Fitting a nanobody to a Flavobacteriales Mg chelatase-like protein

This site on a Mg chelatase-like protein from Flavobacteriales poses a mixed chemical problem. Its strands and loops set greasy side chains among polar groups, so a binder must cover hydrocarbon without stranding hydrogen-bonding partners. Every structure and outcome here is a prediction, with no affinity measurement behind it.

Target sequence: MRTEILKLNGIFNMSFGKTFFTGESENINNFINGKSKWDIFINDVYFDTIEFENENLPLTKSDIETKNRSFSYNGFFDKEQLDFKGQNIILKLKEI

Starting nanobody: EVQLVESGGGLVQAGGSLRLSCVASGIISSFNAMAWYRQPPGNERDWVATIILGETDYADSVKGRFTVSRDNAKNTLYLQMNSLEPEDTATYYCWDHFSDIWGQGTLVTVSS

Predicted structure:
């Protein structure tokens, strides 16, 4: 299993039952086609495991230049315990 | 660095329409959310609408009346406001999540 790391910088719950996760990664060329499971760590402490439905394709050159990746999650994600300004929030790929 | 400049606010009669613009300079990512917020006089800043990856979401109070859109070629975020009510009176702010940058705001006043 290849090790992938994402520094999470956004979680966007949409009222139509989809949530977008966005983060910065050094490996933007390792696009994942399909579902993937990731472990969430807050300040190096395991928090939860999440399954994404798919990775979203970059729409602009700036999406590539910022080394961001975006993933879709079906459902609402409770982000009450997450603080992107005060915490280091890391996703580590668990399995595809 | 990202800079955001709102425009299009003004005085409008109830039932009228306005279109707000937010012009961005710098790198704007479609993977990050852009949003409109508003601050009614003497109140806290309230979320209005979000756009990310071309998908949109709205506060219940504006759903069906307001439409957020984005022109990536112009680095511009729009808010089309229809069927305006006096309760829509506020300073409207554009926000970019990636940079955590706010615009200066544009005042919308809706009269009876």
């Amino acid at each position: 299993m290849r090790t992938e790391i994402l520094k999470l910088n956004g979680i966007f719950n949409m009222s139509f039952g989809k949530t977008f996760f966005t983060g910065e990664s050094e490996n933007i060329n390792n696009f994942i086609n399909g579902k993937s499971k990731w472990d969430i760590f807050i300040n190096d402490v395991y928090f939860d495991t999440i399954e994404f439905e798919n990775e979203n394709l970059p729409l602009t050159k700036s999406d590539i230049e910022t080394k961001n990746r975006s993933f879709s999650y079906n459902g609402f994600f409770d982000k009450e315990q997450l603080d992107f300004k005060g915490q280091n929030i890391i996703l580590k790929l668990k399995e595809i | 660095e990202v800079q955001l400049v709102e425009s299009g606010g003004g005085l409008v009669q109830a039932g009228g329409s306005l279109r707000l613009s937010c012009v961005a300079s710098g790198i704007i990512s479609s993977f990050n959310a852009m949003a409109w917020y508003r601050q009614p006089p003497g109140n806290e800043r309230d979320w209005v609408a979000t756009i990310i990856l071309g998908e949109t979401d709205y506060a219940d109070s504006v759903k069906g009346r307001f439409t957020v859109s984005r022109d990536n070629a112009k680095n511009t975020l729009y808010l089309q406001m229809n069927s305006l009510e006096p309760e829509d009176t506020a300073t409207y702010y554009c926000w970019d999540h990636f940079s955590d940058i706010w615009g200066q705001g544009t005042l919308v006043t809706v009269s009876s």

Numbering is sequential along each chain, rather than by an antibody scheme. Each trial alters the incumbent, the best design so far.

Trial 1. With I52F and D100F, the modelled interaction gets far weaker. The binder's Ile52, in CDR2, had nestled against target Phe12, Met14 and Phe20, while Asp100, in CDR3, paired with target Lys85. A ring may crowd the first site and cannot keep the second's salt bridge, but no reliable pose emerges to check this.

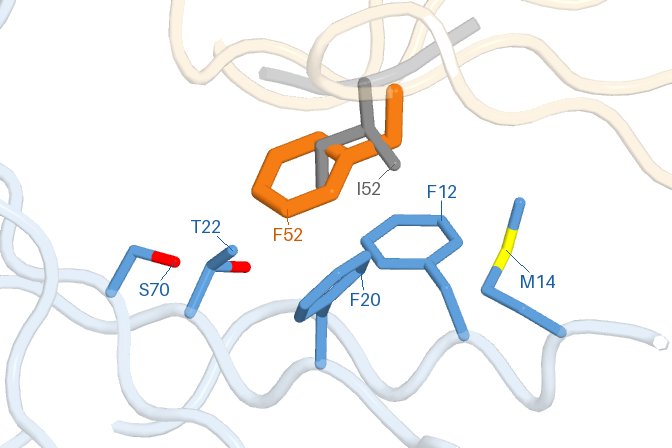
I52F beside target Phe12, Met14 and Phe20, with the old side chain gray, the new orange and target residues blue. These views use one predicted model apiece and draw its polar contacts as dashes; the text goes by what most predictions agree on, which may be fewer bonds.

Trial 2. S29H, S30W, F31K and E55F weaken the modelled interaction. In CDR1, both serines' hydrogen bonds to target Asp63 vanish, although His29 finds target Asn68. Lys31 keeps little of the phenylalanine's broad packing, and Phe55 merely inherits the glutamate's neighbours. The CDR1 losses probably dominate.

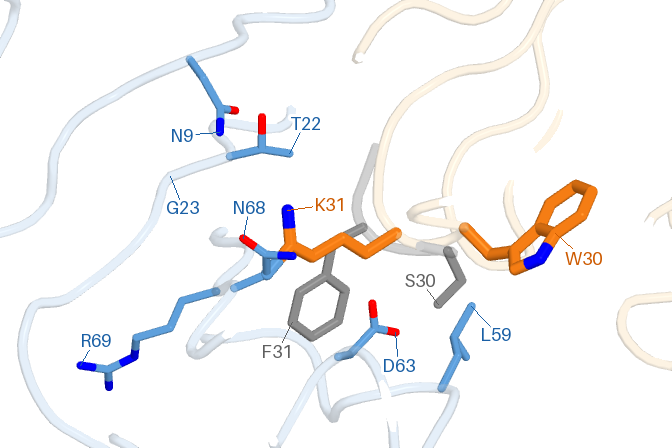
F31K and S30W near target Leu59, Asp63 and Asn68.

Trial 3. F31S and I52Y leave the modelled interaction much weaker. Serine is too small to fill the binder's Phe31 site, spanning target Leu57, Pro58 and Ser70, and tyrosine brings a polar-tipped ring to the hydrophobic patch. Either could be responsible, since the variant's placement is uncertain.

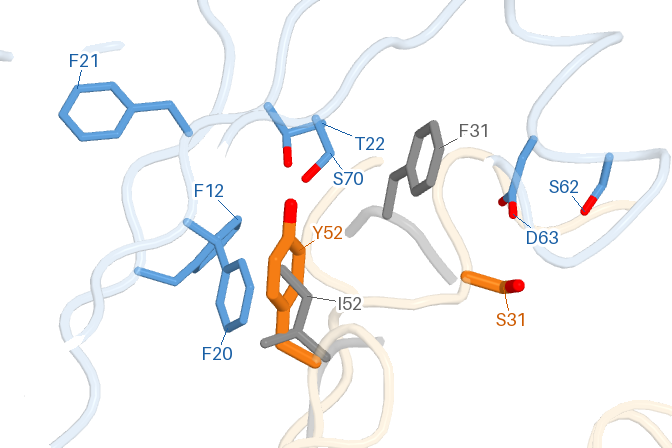
F31S and I52Y overlaid on the earlier pose, with target Phe12, Phe20 and Asp63.

Trial 4. After I27T, I28N, A33Q and L53M, the modelled interaction is weaker. The binder's Gln33 reaches target Thr22, but Asn28 lacks the backbone hydrogen bond to target Ser62, and Met53 gives up the leucine's packing against target Phe20 and Leu59. The new contacts apparently fail to compensate.

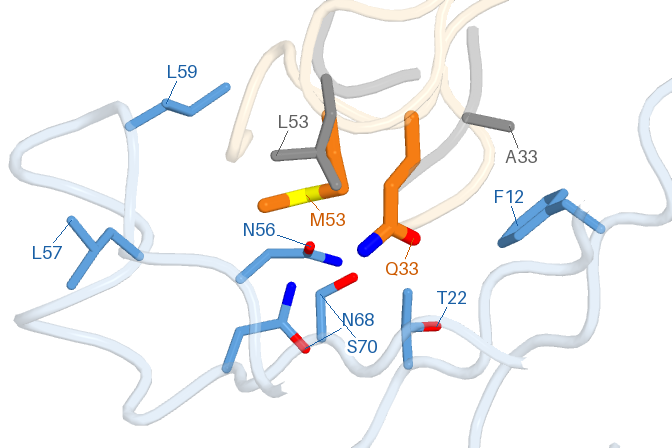
L53M and A33Q among target Phe12, Thr22, Asn56 and Leu59.

Trial 5. S30R, F31L, N32D and F98M make the modelled interaction far stronger, and all are carried forward. The binder's Arg30 forms a salt bridge with target Asp63, and Leu31 makes a backbone hydrogen bond to target Ser70. Positions 32 and 98, previously marginal, both engage target Asn68, Asp32 by hydrogen bonding and Met98 by packing. No single change can claim the gain.

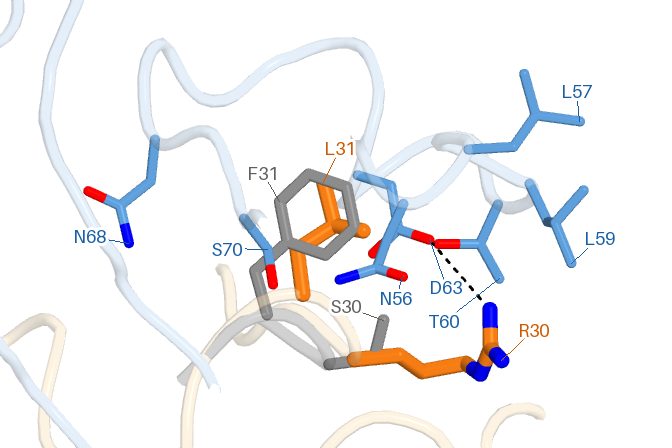
F31L and S30R near target Asn56, Asp63 and Ser70.

Trial 6. Combining D32N, I52F, H97D and M98Y sharply weakens the modelled interaction. The binder's His97 had lain against target Phe12 and hydrogen-bonded to the Asn9 backbone; a carboxylate seems a poor neighbour for that ring. With four contacting residues altered and no dependable pose, the cause stays open.

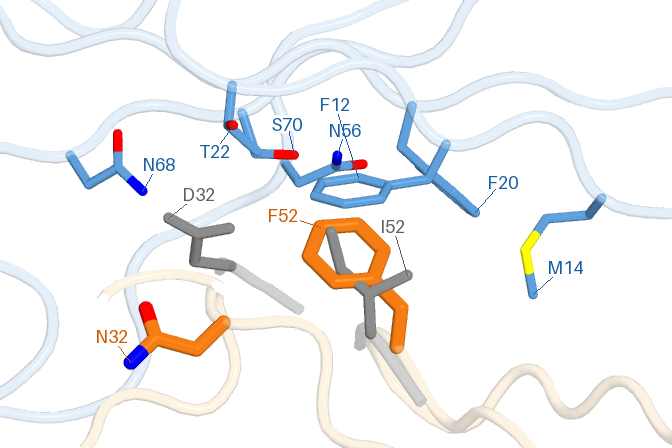
I52F and D32N with target Phe12, Phe20, Thr22 and Asn68.

Trial 7. R30S and M98Y strengthen the modelled interaction, giving a new incumbent. Restoring the binder's Ser30 sacrifices the salt bridge, while Tyr98 packs against target Thr22 and Asn68. CDR1 also resettles: Asp32 now hydrogen-bonds to the backbone of target Leu59 and Thr60, and Ile28 makes backbone bonds to target Ser62 and Asp63. This fit may outweigh the lost charge pair.

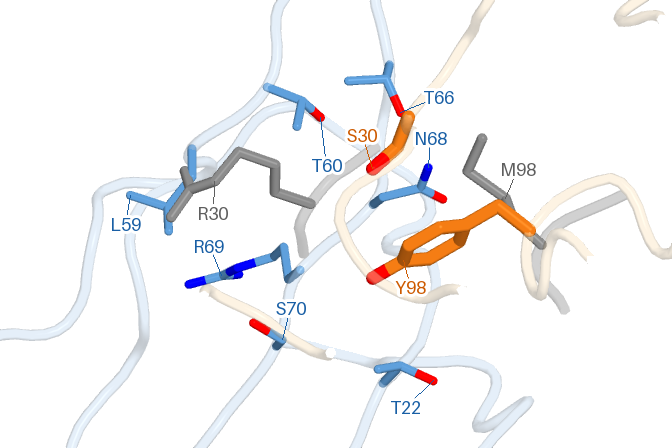
M98Y and R30S near target Thr22, Thr60 and Asn68.

Trial 8. With I28V and Y98R, the modelled interaction weakens. The binder's Arg98 gains a salt bridge to target Glu24 but leaves Thr22, and Val28 only grazes target Ser62, without the isoleucine's backbone bonds. An exposed ion pair, competing with water, may be worth less than those contacts.

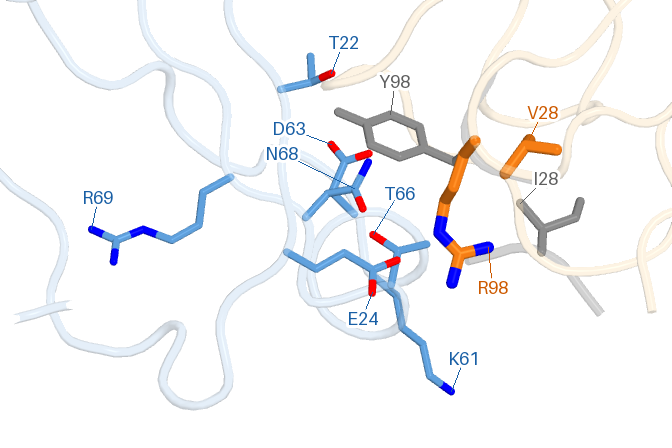
Y98R and I28V with target Thr22, Glu24 and Asp63.

Trial 9. D32N and L53I yield a weaker modelled interaction. The binder's Asn32 abandons the target's Pro58–Thr60 stretch and bonds to Asn9, Thr22 and Asn68 instead, while Ile53 loses target Leu59. A carboxylate accepts backbone hydrogen bonds more strongly than an amide, which may explain the move.

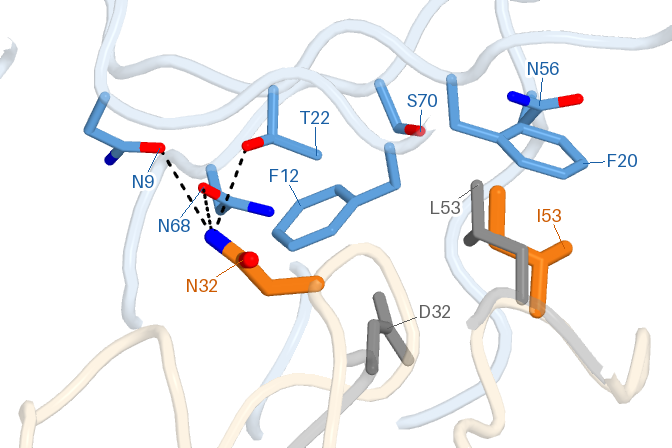
D32N and L53I near target Phe20, Thr22 and Asn68, with the old binder overlaid on the new pose.

Trial 10. I28L, S29R, I52V and G54R weaken the modelled interaction greatly. The binder's positions 28 and 29 lose their backbone bonds to target Ser62, and the shorter Val52 no longer reaches target Met14. Arg54 adds packing against target Leu59, seemingly too little to offset losses in two loops.

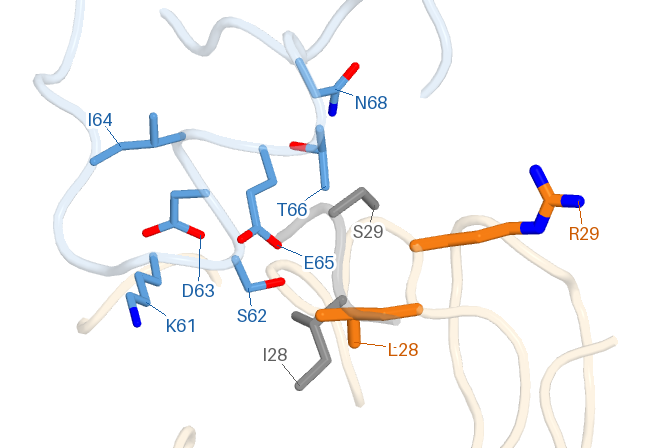
S29R and I28L beside target Ser62, Asp63 and Ile64.

Trial 11. Under I52T and Y98H, the modelled interaction becomes far weaker. Binder Thr52 would bring a hydroxyl to the target's hydrophobic patch, and His98 offers target Thr22 and Asn68 a smaller ring. Both explanations are tentative, as no convincing pose forms.

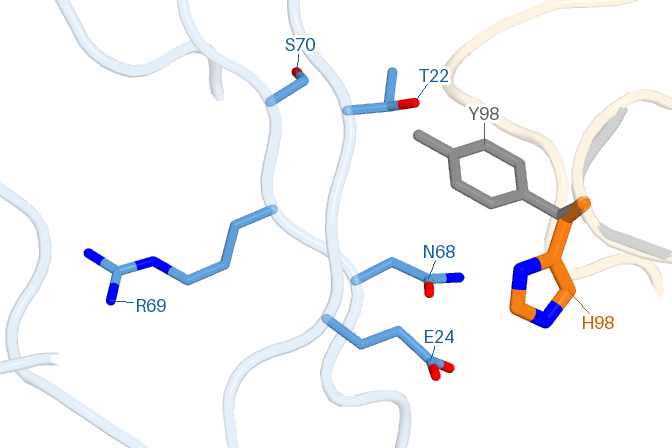
Y98H overlaid on the earlier pose, with target Thr22 and Asn68.

Trial 12. I28H and S30K produce a much weaker modelled interaction. The binder's Lys30 makes a salt bridge to target Asp63, but His28 loses the backbone bonds to that same loop. As in trial 8, a new charge pair does not appear to replace them.

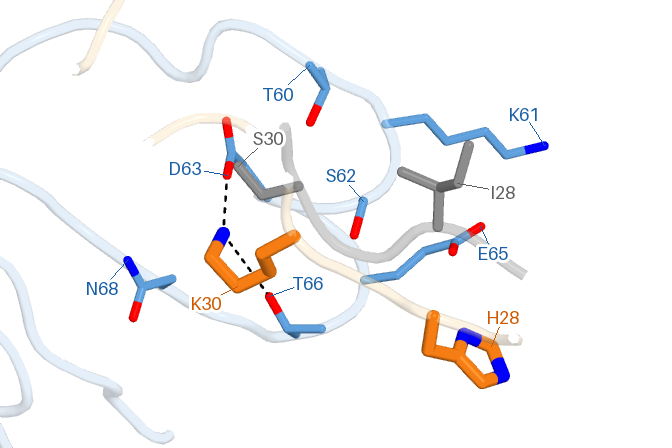
S30K and I28H near target Ser62, Asp63 and Asn68.

Trial 13. With S30G and D57E, the modelled interaction drops steeply. The binder's Asp57 had hydrogen-bonded to both backbone and side chain of target Ser15. An extra methylene could spoil that geometry, or glycine could loosen CDR1; without a trustworthy pose, the two cannot be separated.

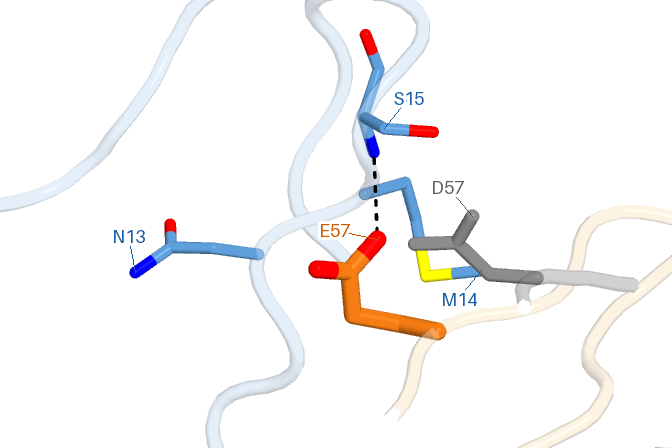
D57E beside target Asn13, Met14 and Ser15.

Trial 14. S29I and I52F make the modelled interaction far weaker, and docking is again uncertain. The binder's Ser29 had touched target Ile64 and bonded to Ser62 through backbone. Isoleucine might disturb this, though the recurring ring at binder position 52 is the likelier suspect.

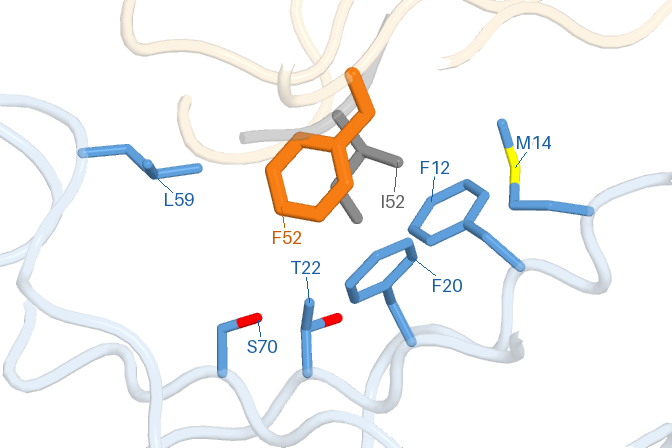
I52F among target Phe12, Met14 and Phe20.

Trial 15. I52K and Y98F greatly weaken the modelled interaction. Binder Phe98 only drops a hydroxyl, whereas Lys52 would push a charge against target Phe12, Met14 and Phe20. The lysine looks costlier, though no credible pose confirms it.

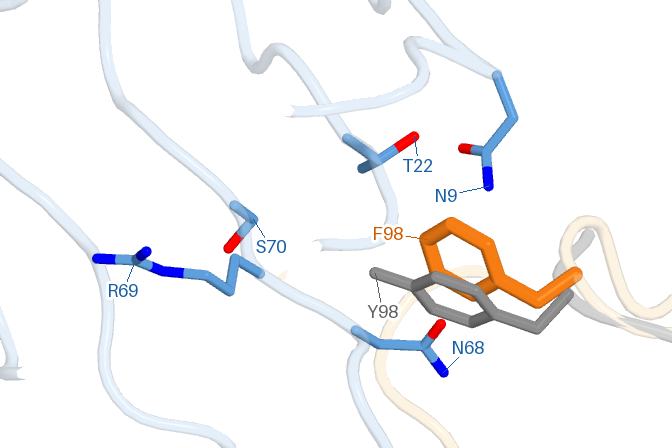
Y98F overlaid on the earlier pose, with target Thr22 and Asn68.

Trial 16. Following D32N, I52F, E55I and S99E, the modelled interaction is far weaker, with no settled pose. Binder Ser99 had no steady contact and Glu55 lay against target Phe16 and Phe20, which isoleucine might suit. Suspicion therefore falls on positions 32 and 52, echoing earlier trials.

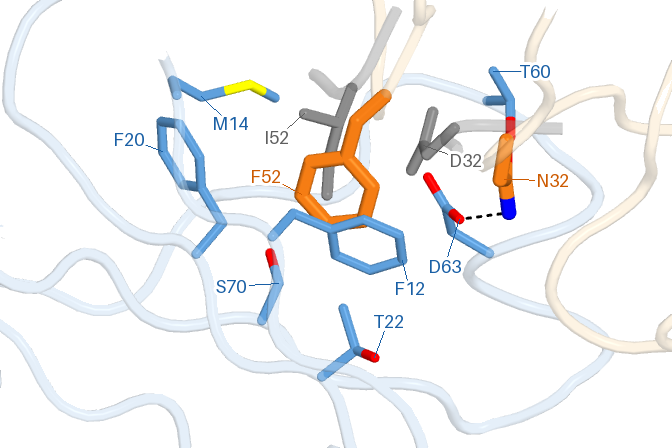
I52F and D32N with target Phe12, Phe20 and Thr60.

The best design comes from trial 7. It differs from the start by F31L, N32D and F98Y, with a far stronger modelled interaction and a confidently predicted interface.

Final sequence: EVQLVESGGGLVQAGGSLRLSCVASGIISSLDAMAWYRQPPGNERDWVATIILGETDYADSVKGRFTVSRDNAKNTLYLQMNSLEPEDTATYYCWDHYSDIWGQGTLVTVSS

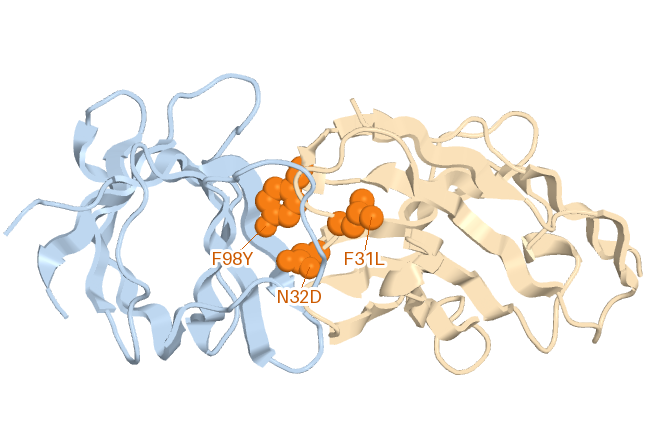
The final complex, target pale blue and binder pale orange, with side chains differing from the start as orange spheres.

The predictions favor a branched hydrocarbon against target Phe12, Met14 and Phe20. Every replacement of binder Ile52, whether aromatic, smaller, polar or charged, comes with a much weaker modelled interaction, although none is tested alone. Beside it, binder Leu53 covers target Phe20 and Leu59, and the short carboxylate of Asp57 holds target Ser15.

Along the target's Pro58–Ile64 loop, the models prefer close backbone hydrogen bonding, with binder Ile28, Ser29, Leu31 and Asp32, and a small serine at 30. In CDR3 they favor His97 against target Asn9 and Phe12, and Tyr98 against target Thr22 and Asn68. They argue against disturbing the hydrophobic patch, or trading the loop's backbone bonds for an added salt bridge.